# Minibinder variants against probable inosine/xanthosine triphosphatase

Target, probable inosine/xanthosine triphosphatase: MKLPKRENFTQQAKELIIVGSLNPVKLQSTEDAFTLAFDRSFHITGVNVPSGVSDQPFGAEETLLGAQNRAKSAKAAFPEADYWVGVEGGVEEDARGLFAFAWVWVLNKNGKHGQAKTSTFYLPEKVAELVKGGMELGQADDEVFSEDNSKQKGGSVGILTKGKLNRTEYYQQAVLLALIPFLQKNLYK

Starting binder: NYNDDVLELFKLLREKKKDAIREKLVEAIARNKDNPVRMKMLEHLAEYFLFKIEELIELAEEDEDDD

Co-folded model of the target and the binder:
């Protein structure tokens, strides 16, 4: 007896995202952004790949190259995924001080990419002096904010906003913006 | 190390060695069971390779409980 009333939709196998980092904040922000962007779940994992730039990038172009290299290296090493994501933090100095940001680079298996930068924020002078002196930003945060580090897992942005903006939320917006070309296929080549 | 585990898993996928993938996942689970972030990633990988994470965890624990 056929029952034509109910049909099951067979979901396609979930796609795999590889992030070119083992950092759990970058993994979680990427997963959350993709879920939000596409209204479906993904499988996600991270792998450690080189950025090809300094450990503390200075300037938007070096930082962008680091994100791009992480995504491309992850794709080259692990081509059996559907998306590859690079997230690279950096700093830059202008007349007002040293500011922090991150770049995001997203690749799909057809070679299409999206990119975006986080918003920027200025670092305290004590942190900026350490970073300009050669310390990585995370180390400089630990040095300056040691008594608060156990309660703040959000990096500079989490510490400096007193938890009002954590690093997962901070990166998630940039990953979502980097996905715009995949959401608006007719507007971006 | 986790990166090496992921590299080997995809190498075995390219070689179409499904039983070896299972064994490698069981080994990775045993090494990382106390790391929630890595266990979440291993669940993603297990399901991606069409295994049930609960069965793999059980296998990893049986090796520990046998004396």
């Amino acid at each position: 007896m056929k029952l034509p009333k109910r049909e099951n939709f067979t979901q396609q196998a979930k796609e795999l995202i590889i992030v070119g980092s083992l950092n759990p904040v970058k993994l979680q922000s990427t997963e959350d952004a993709f879920t939000l962007a596409f209204d479906r779940s993904f499988h996600i994992t991270g792998v450690n790949v080189p950025s090809g730039v300094s450990d503390q990038p200075f300037g938007a172009e070096e930082t962008l190259l680091g994100a791009q290299n992480r995504a491309k290296s992850a794709k080259a090493a692990f081509p059996e995924a559907d998306y590859w994501v690079g997230v690279e933090g950096g700093v830059e100095e202008d007349a007002r001080g040293l500011f922090a940001f991150a770049w995001v680079w997203v690749l799909n298996k057809n070679g299409k990419h999206g990119q975006a930068k986080t918003s920027t924020f200025y670092l305290p002078e004590k942190v900026a002096e350490l970073v300009k002196g050669g310390m990585e930003l995370g180390q400089a945060d630990d040095e300056v904010f040691s008594e608060d580090n156990s309660k703040q897992k959000g990096g500079s942005v989490g510490i400096l906003t007193k938890g009002k903006l954590n690093r997962t939320e901070y990166y998630q917006q940039a990953v979502l913006l980097a996905l715009i070309p995949f959401l608006q296929k007719n507007l971006y080549k | 190390n986790y990166n090496d585990d992921v590299l080997e898993l995809f190498k075995l996928l390219r070689e179409k060695k499904k039983d070896a993938i299972r064994e490698k996942l069981v080994e990775a689970i045993a090494r990382n069971k106390d790391n929630p972030v890595r266990m979440k990633m291993l669940e993603h990988l297990a399901e991606y390779f069409l295994f049930k994470i609960e069965e793999l965890i059980e296998l990893a624990e049986e090796d520990e409980d046998d004396d």

All structures and binding outcomes here are predictions, with no experimental measurements behind them.

## Step 1: L7G/F10L

L7G/F10L shortened two side chains on binder helix 1. Leu7 had rested against target Phe78, and Phe10 against target Leu16, Phe78 and Glu80. The pair was expected to leave affinity about unchanged and was not kept. Gly7 only grazed target Phe78, while Leu10 still reached Phe78 and Glu80. Binder Leu45 picked up target Leu16, which may have offset the losses.

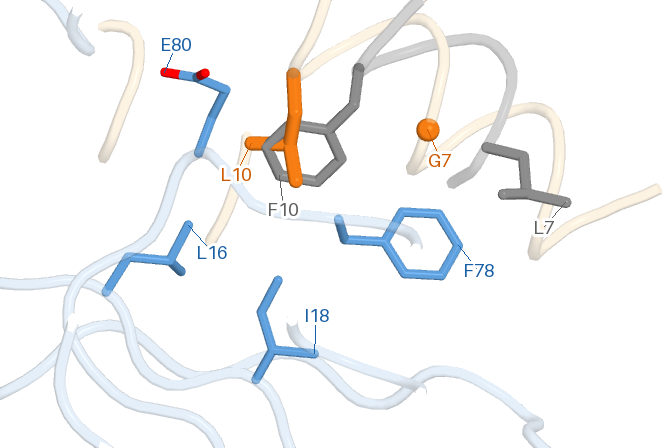
L7G/F10L, with old side chains in gray, new ones in orange, and target Leu16, Ile18, Phe78 and Glu80 in blue. In every panel, a dashed line is a polar contact in that particular model; only those that persist from model to model count as bonds in the text.

## Step 2: V6Y

V6Y put an aromatic ring in place of binder Val6, which had nestled against target Val47 and Phe78. This was predicted to destabilize the complex severely. The binder could no longer be placed reliably, so the new contacts were unknown; tyrosine was probably too large for the space.

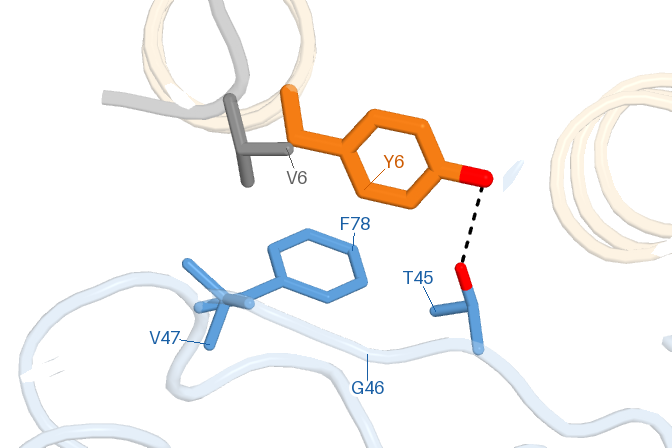
V6Y with target Thr45, Gly46, Val47 and Phe78.

## Step 3: L7P

Binder Leu7, a neighbor of target Phe78, became proline. The variant was expected to be a weaker binder. Pro7 only brushed target Ala77, binder Asn3 lost target Val47, and binder Tyr48 lost its hydrogen bond to the target Glu80 backbone. Since glycine had been tolerated here alongside F10L, distortion of helix 1 by proline seemed a likelier cause than the missing leucine.

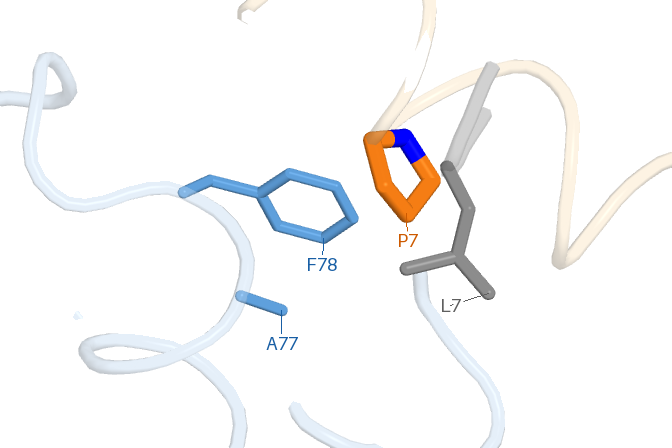
L7P beside target Ala77 and Phe78.

## Step 4: F10Y/E47I

F10Y/E47I added a hydroxyl to binder Phe10, which had touched target Leu16, Phe78 and Glu80, and removed the charge of binder Glu47, which had met target His43 from helix 3. Together the edits were expected to reduce affinity sharply. No dependable binding arrangement emerged, and neither edit could be singled out as the cause.

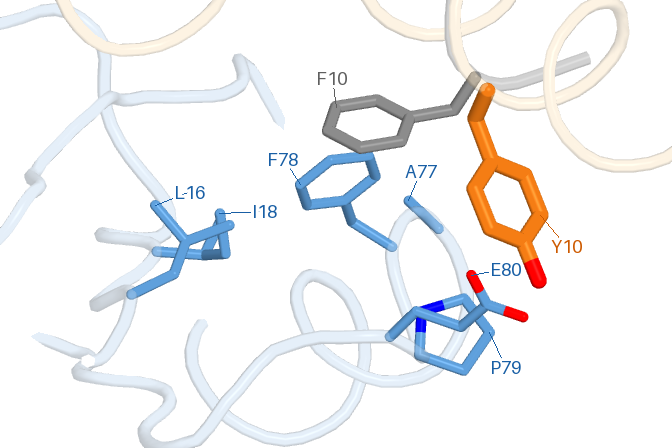
F10Y among target Leu16, Ile18, Ala77, Phe78, Pro79 and Glu80.

## Step 5: N3L/V6I

N3L/V6I made binder helix 1 more hydrophobic. Asn3 had touched target Val47 and Asn48 and hydrogen-bonded to the Asn48 backbone; Val6 had touched target Val47 and Phe78. A much weaker binder was expected, and its position on the target was uncertain. A leucine side chain cannot make that hydrogen bond, and isoleucine may have crowded the valine's site, but the two effects could not be separated.

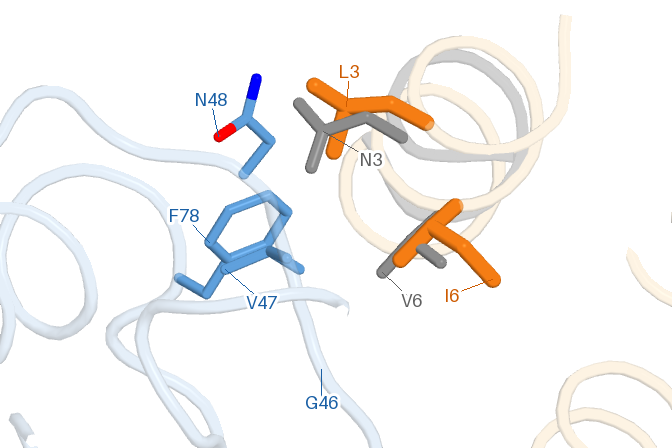
N3L/V6I laid onto the earlier design's pose, with target Gly46, Val47, Asn48 and Phe78.

## Step 6: V37E/H44M

V37E/H44M altered binder helix 3, where Val37 had touched target Pro24, and His44 had hydrogen-bonded to target His43 while leaning on it and Ile44. The pair was predicted to destabilize the complex greatly, leaving the start as the best design so far. Without a reliable placement, both the new charge near a proline and the loss of a polar side chain remained possible reasons.

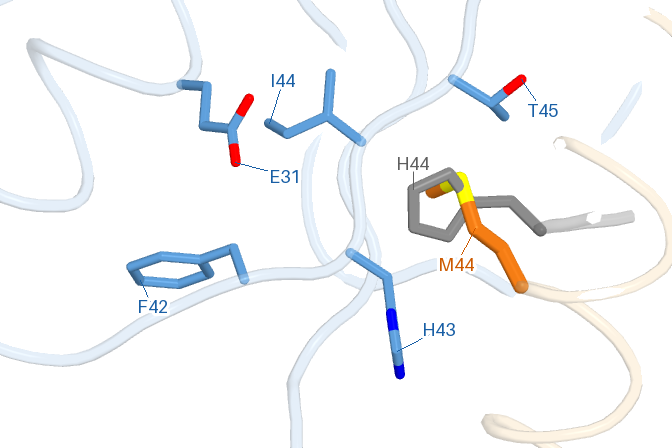
H44M with target Glu31, Phe42, His43, Ile44 and Thr45.

## Step 7: R38L/L50G

R38L/L50G replaced binder Arg38 in helix 3 and Leu50 in a loop, neither of which had consistently touched the target. The edits were expected to enhance affinity, and this became the best design so far. Leu38 made no lasting contact, and Gly50 only skimmed target Pro4. Binder Tyr48 gained target Gln12 but lost its hydrogen bond to the target Glu80 backbone. These contacts did not explain the gain or show which edit mattered.

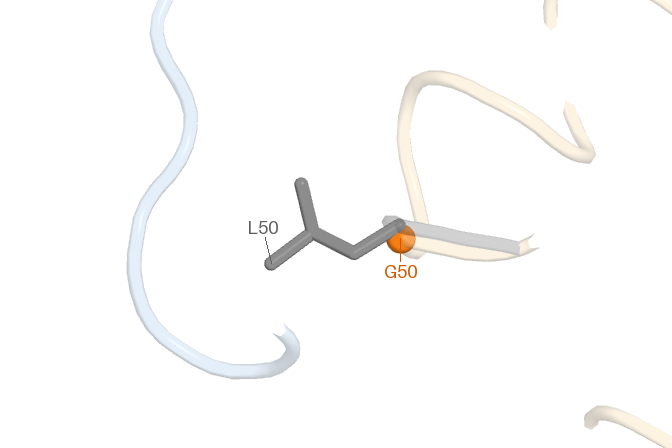
L50G, with the old binder laid onto the new pose and no target residue close enough to draw.

## Step 8: K18G

K18G removed the side chain of binder Lys18, which had reached from helix 2 to target Leu3 and Phe9. Predicted affinity stayed about level, and the edit was not carried forward. Gly18 had no persistent partner, suggesting that these contacts near the target's N-terminus contributed little.

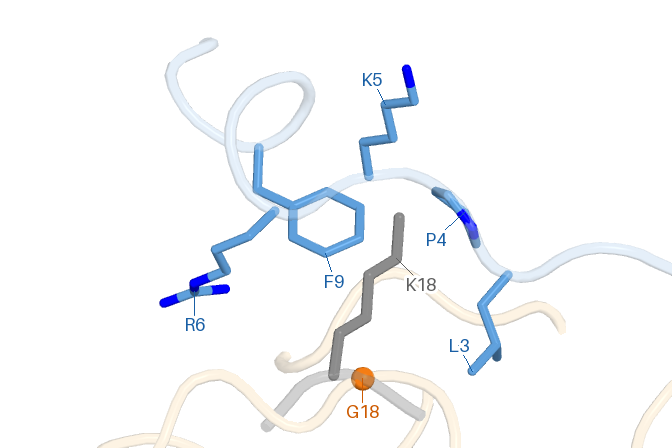
K18G near target Leu3, Pro4, Lys5, Arg6 and Phe9.

## Step 9: L45I

Binder Leu45, lying against target Thr45 from helix 3, became isoleucine. The swap was expected to reduce affinity and was dropped. Ile45 still touched target Thr45, so the contacts alone gave no explanation. Branching closer to the backbone may have suited the helix or the local fit less well.

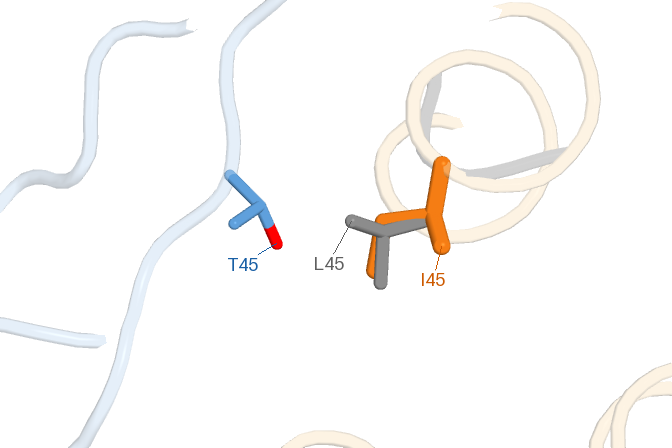
L45I beside target Thr45.

## Step 10: R14K

R14K exchanged one basic side chain for another where binder Arg14, on helix 1, had formed a salt bridge with target Glu80. The complex was predicted to be about equally stable, and arginine stayed. Lys14 preserved both the contact and the bridge, so the charge apparently mattered more than the group carrying it.

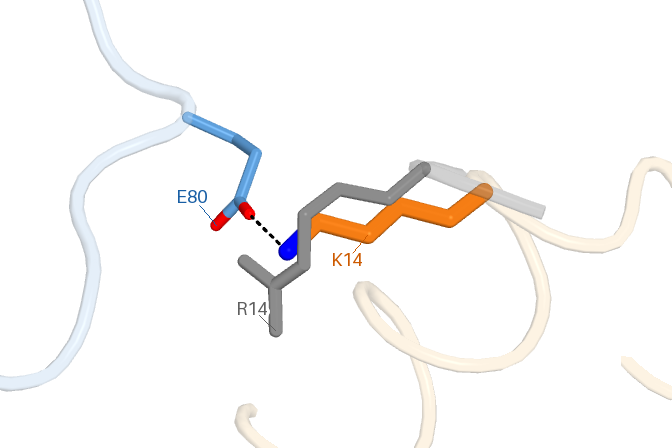
R14K beside target Glu80.

## Step 11: Y2F/V6W

Y2F/V6W took the hydroxyl from binder Tyr2 and enlarged binder Val6. Tyr2 had touched target Leu22 and hydrogen-bonded to target Thr45, while Val6 had met target Phe78. The variant was expected to be a far weaker binder. It shifted on the target: Phe2 kept target Leu22, Trp6 hydrogen-bonded to target Thr45, and binder Leu7 and Phe10 lost target Phe78 and Glu80, respectively. Bulk at position 6 plausibly displaced the helix, consistent with V6Y, although Y2F may have contributed.

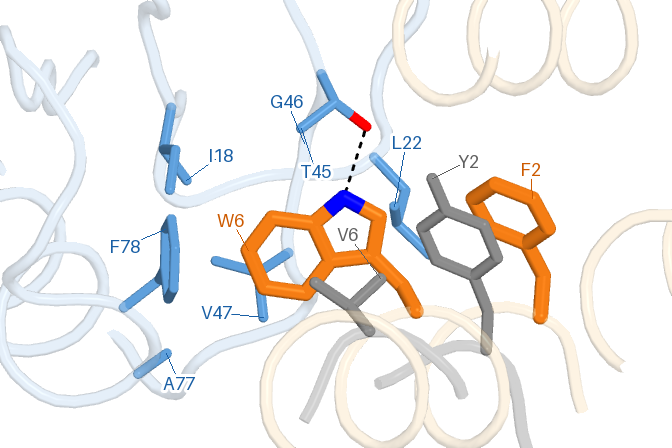
Y2F/V6W with target Ile18, Leu22, Thr45, Gly46, Val47, Ala77 and Phe78.

## Step 12: A20E

A20E placed a negative charge on binder helix 2, where Ala20 had no regular target partner. It was expected to make little difference to affinity and was not retained. Glu20 also stayed out of the interface, the likely reason. Elsewhere, binder His44 gained a hydrogen bond to target Glu31, and binder Tyr48 lost target Gln12.

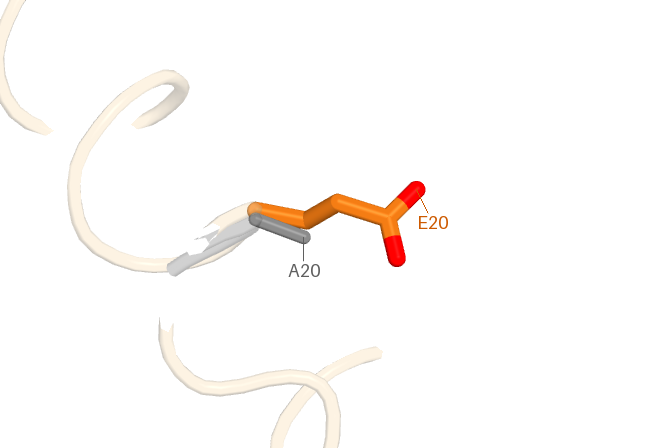
A20E, with no target residue close enough to draw.

## Step 13: H44R

Binder His44, which had hydrogen-bonded to target His43 and rested on it and Ile44, became arginine. The edit was predicted to stabilize the complex and joined R38L/L50G in the best design so far. Arg44 kept target Ile44 and formed a salt bridge with target Glu31. As the binder shifted, its Asn3 reached target Phe78 and its Val37 reached target Leu22, though its Tyr2 lost the hydrogen bond to target Thr45. A long, positive side chain reaching the acid probably outweighed such losses.

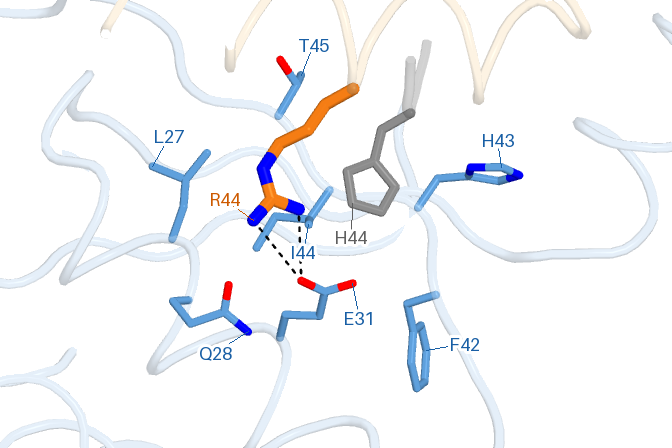
H44R among target Leu27, Gln28, Glu31, Phe42, His43, Ile44 and Thr45.

## Step 14: R14D

R14D reversed the charge of binder Arg14, the salt-bridge partner of target Glu80. It was expected to reduce affinity greatly. Asp14 held no lasting contact, the binder moved, and its Val37 lost target Leu22. Given that lysine had been tolerated, this position seemed to need length and positive charge, both of which aspartate lacks.

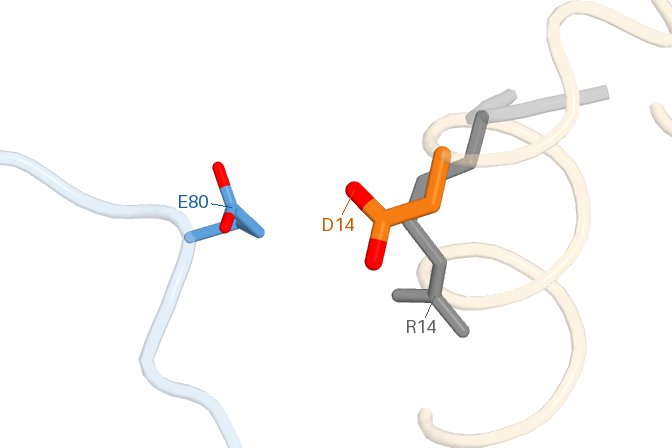
R14D with target Glu80.

## Step 15: F10D

F10D put a short acid in place of binder Phe10, which by then lay against target Leu16 and Glu80. The variant was expected to be a stronger binder and became the best design so far. Asp10 touched target Phe78, Pro79 and Glu80 and hydrogen-bonded to the Glu80 backbone. The binder repositioned, bringing its Leu13 onto target Phe78 and Glu80 and its Val6 onto target Val47, while its Asn3 and Leu7 left target Phe78. The backbone bond and new packing apparently more than paid for having two negative charges close together.

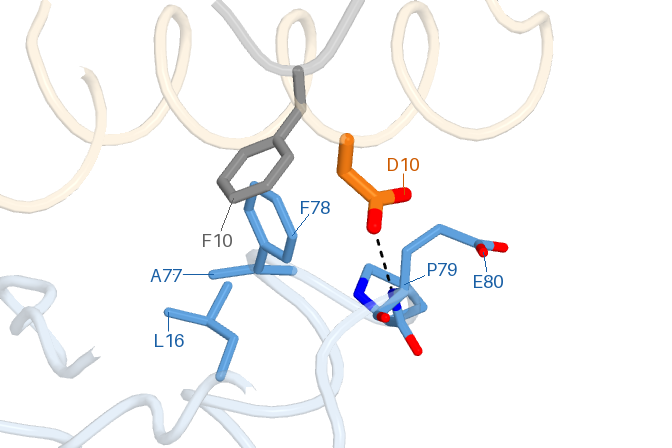
F10D with target Leu16, Ala77, Phe78, Pro79 and Glu80.

## Step 16: V37Q/R44Q

V37Q/R44Q introduced two glutamines into binder helix 3. Val37 had touched target Leu22; Arg44 had bridged to target Glu31 and lain along target Leu27, Ile44 and Thr45. The pair was predicted to destabilize the complex strongly. Gln37 met target Pro24, and Gln44 hydrogen-bonded to target His43 and the Ile44 backbone. These bonds probably could not replace the salt bridge and hydrophobic contact, although each edit's share was unknown.

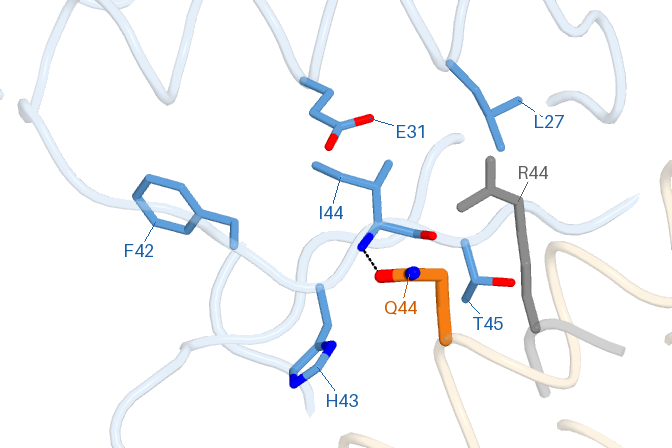
R44Q with target Leu27, Glu31, Phe42, His43, Ile44 and Thr45.

## Step 17: L45N

L45N substituted a polar amide for binder Leu45, next to target Thr45. A much weaker binder was expected. Asn45 kept that contact and added a hydrogen bond, but binder Met41 lost its backbone hydrogen bond to target Thr45, and binder Leu38 lost a contact it had by then made with target Leu22. Shielding an amide from water may have cost more than its new bond returned.

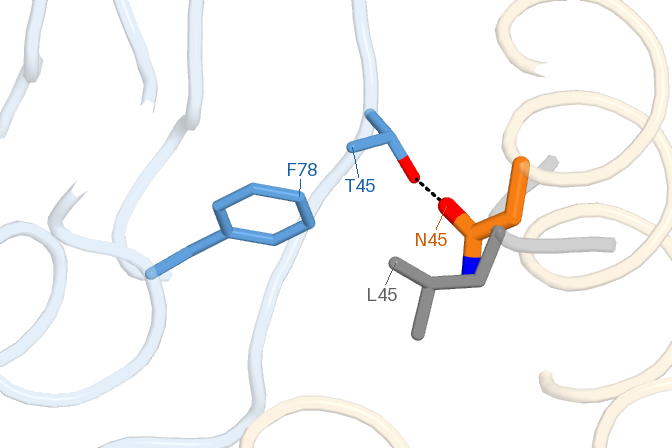
L45N with target Thr45 and Phe78.

## Step 18: L45S

Binder Leu45, still against target Thr45, became serine. This edit was expected to reduce affinity steeply and was not kept. The binder's placement became too uncertain to assign contacts. Taken with isoleucine and asparagine, the result suggested that the site depended on both leucine's hydrophobic bulk and its shape.

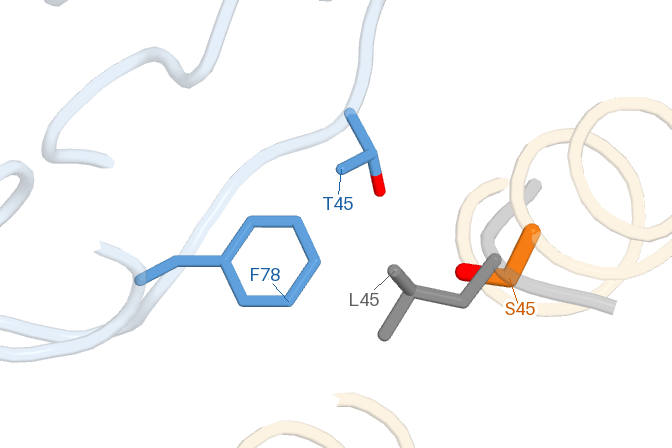
L45S beside target Thr45 and Phe78.

## The resulting design

The best design overall carried F10D/R38L/H44R/L50G. It was expected to be a far stronger binder than the start, and its interface was predicted with confidence.

Final binder: NYNDDVLELDKLLREKKKDAIREKLVEAIARNKDNPVLMKMLERLAEYFGFKIEELIELAEEDEDDD

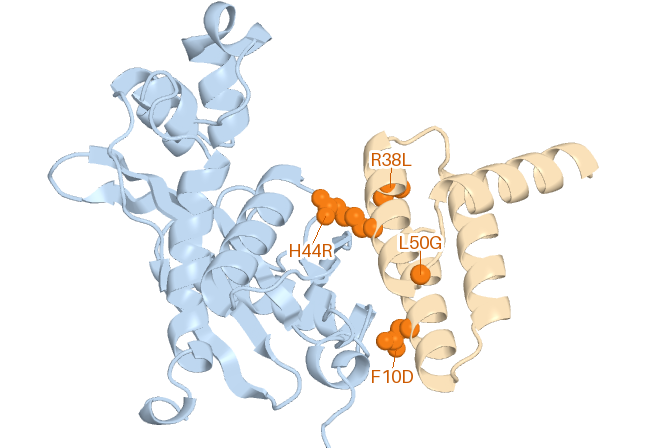
The whole final complex, with the target in pale blue, the binder in pale orange and side chains that differ from the start as orange spheres.

## What the target wants from a binder

The predictions favored two binder helices at the interface. Helix 1 ran from target Gly46–Asn48 to Ala77–Glu80, with binder Tyr2 and Asn3 hydrogen-bonding to the target backbone. They favored a compact valine at binder position 6, an aspartate able to bond to the target backbone at 10, leucine against target Phe78 at 13, and a long, basic side chain at 14, although the final Arg14 touched target Glu80 without a salt bridge.

On helix 3, they favored arginine at 44, paired with target Glu31, and leucine at 45, against target Thr45. Hydrophobic binder Val37, Leu38 and Met41 gathered around target Leu22, while binder Tyr48 covered target Leu16 and His43, and binder Phe49 met target Phe78. R38L and L50G were supported only as a pair, and helix 2 positions 18 and 20 appeared to matter little.

The predictions argued against extra bulk at binder position 6, proline at 7, an acid at 14, and polar or beta-branched side chains at 45. Paired edits that removed binder Asn3, Val37 or Glu47 were also disfavored, though the individual roles of those residues remained unresolved.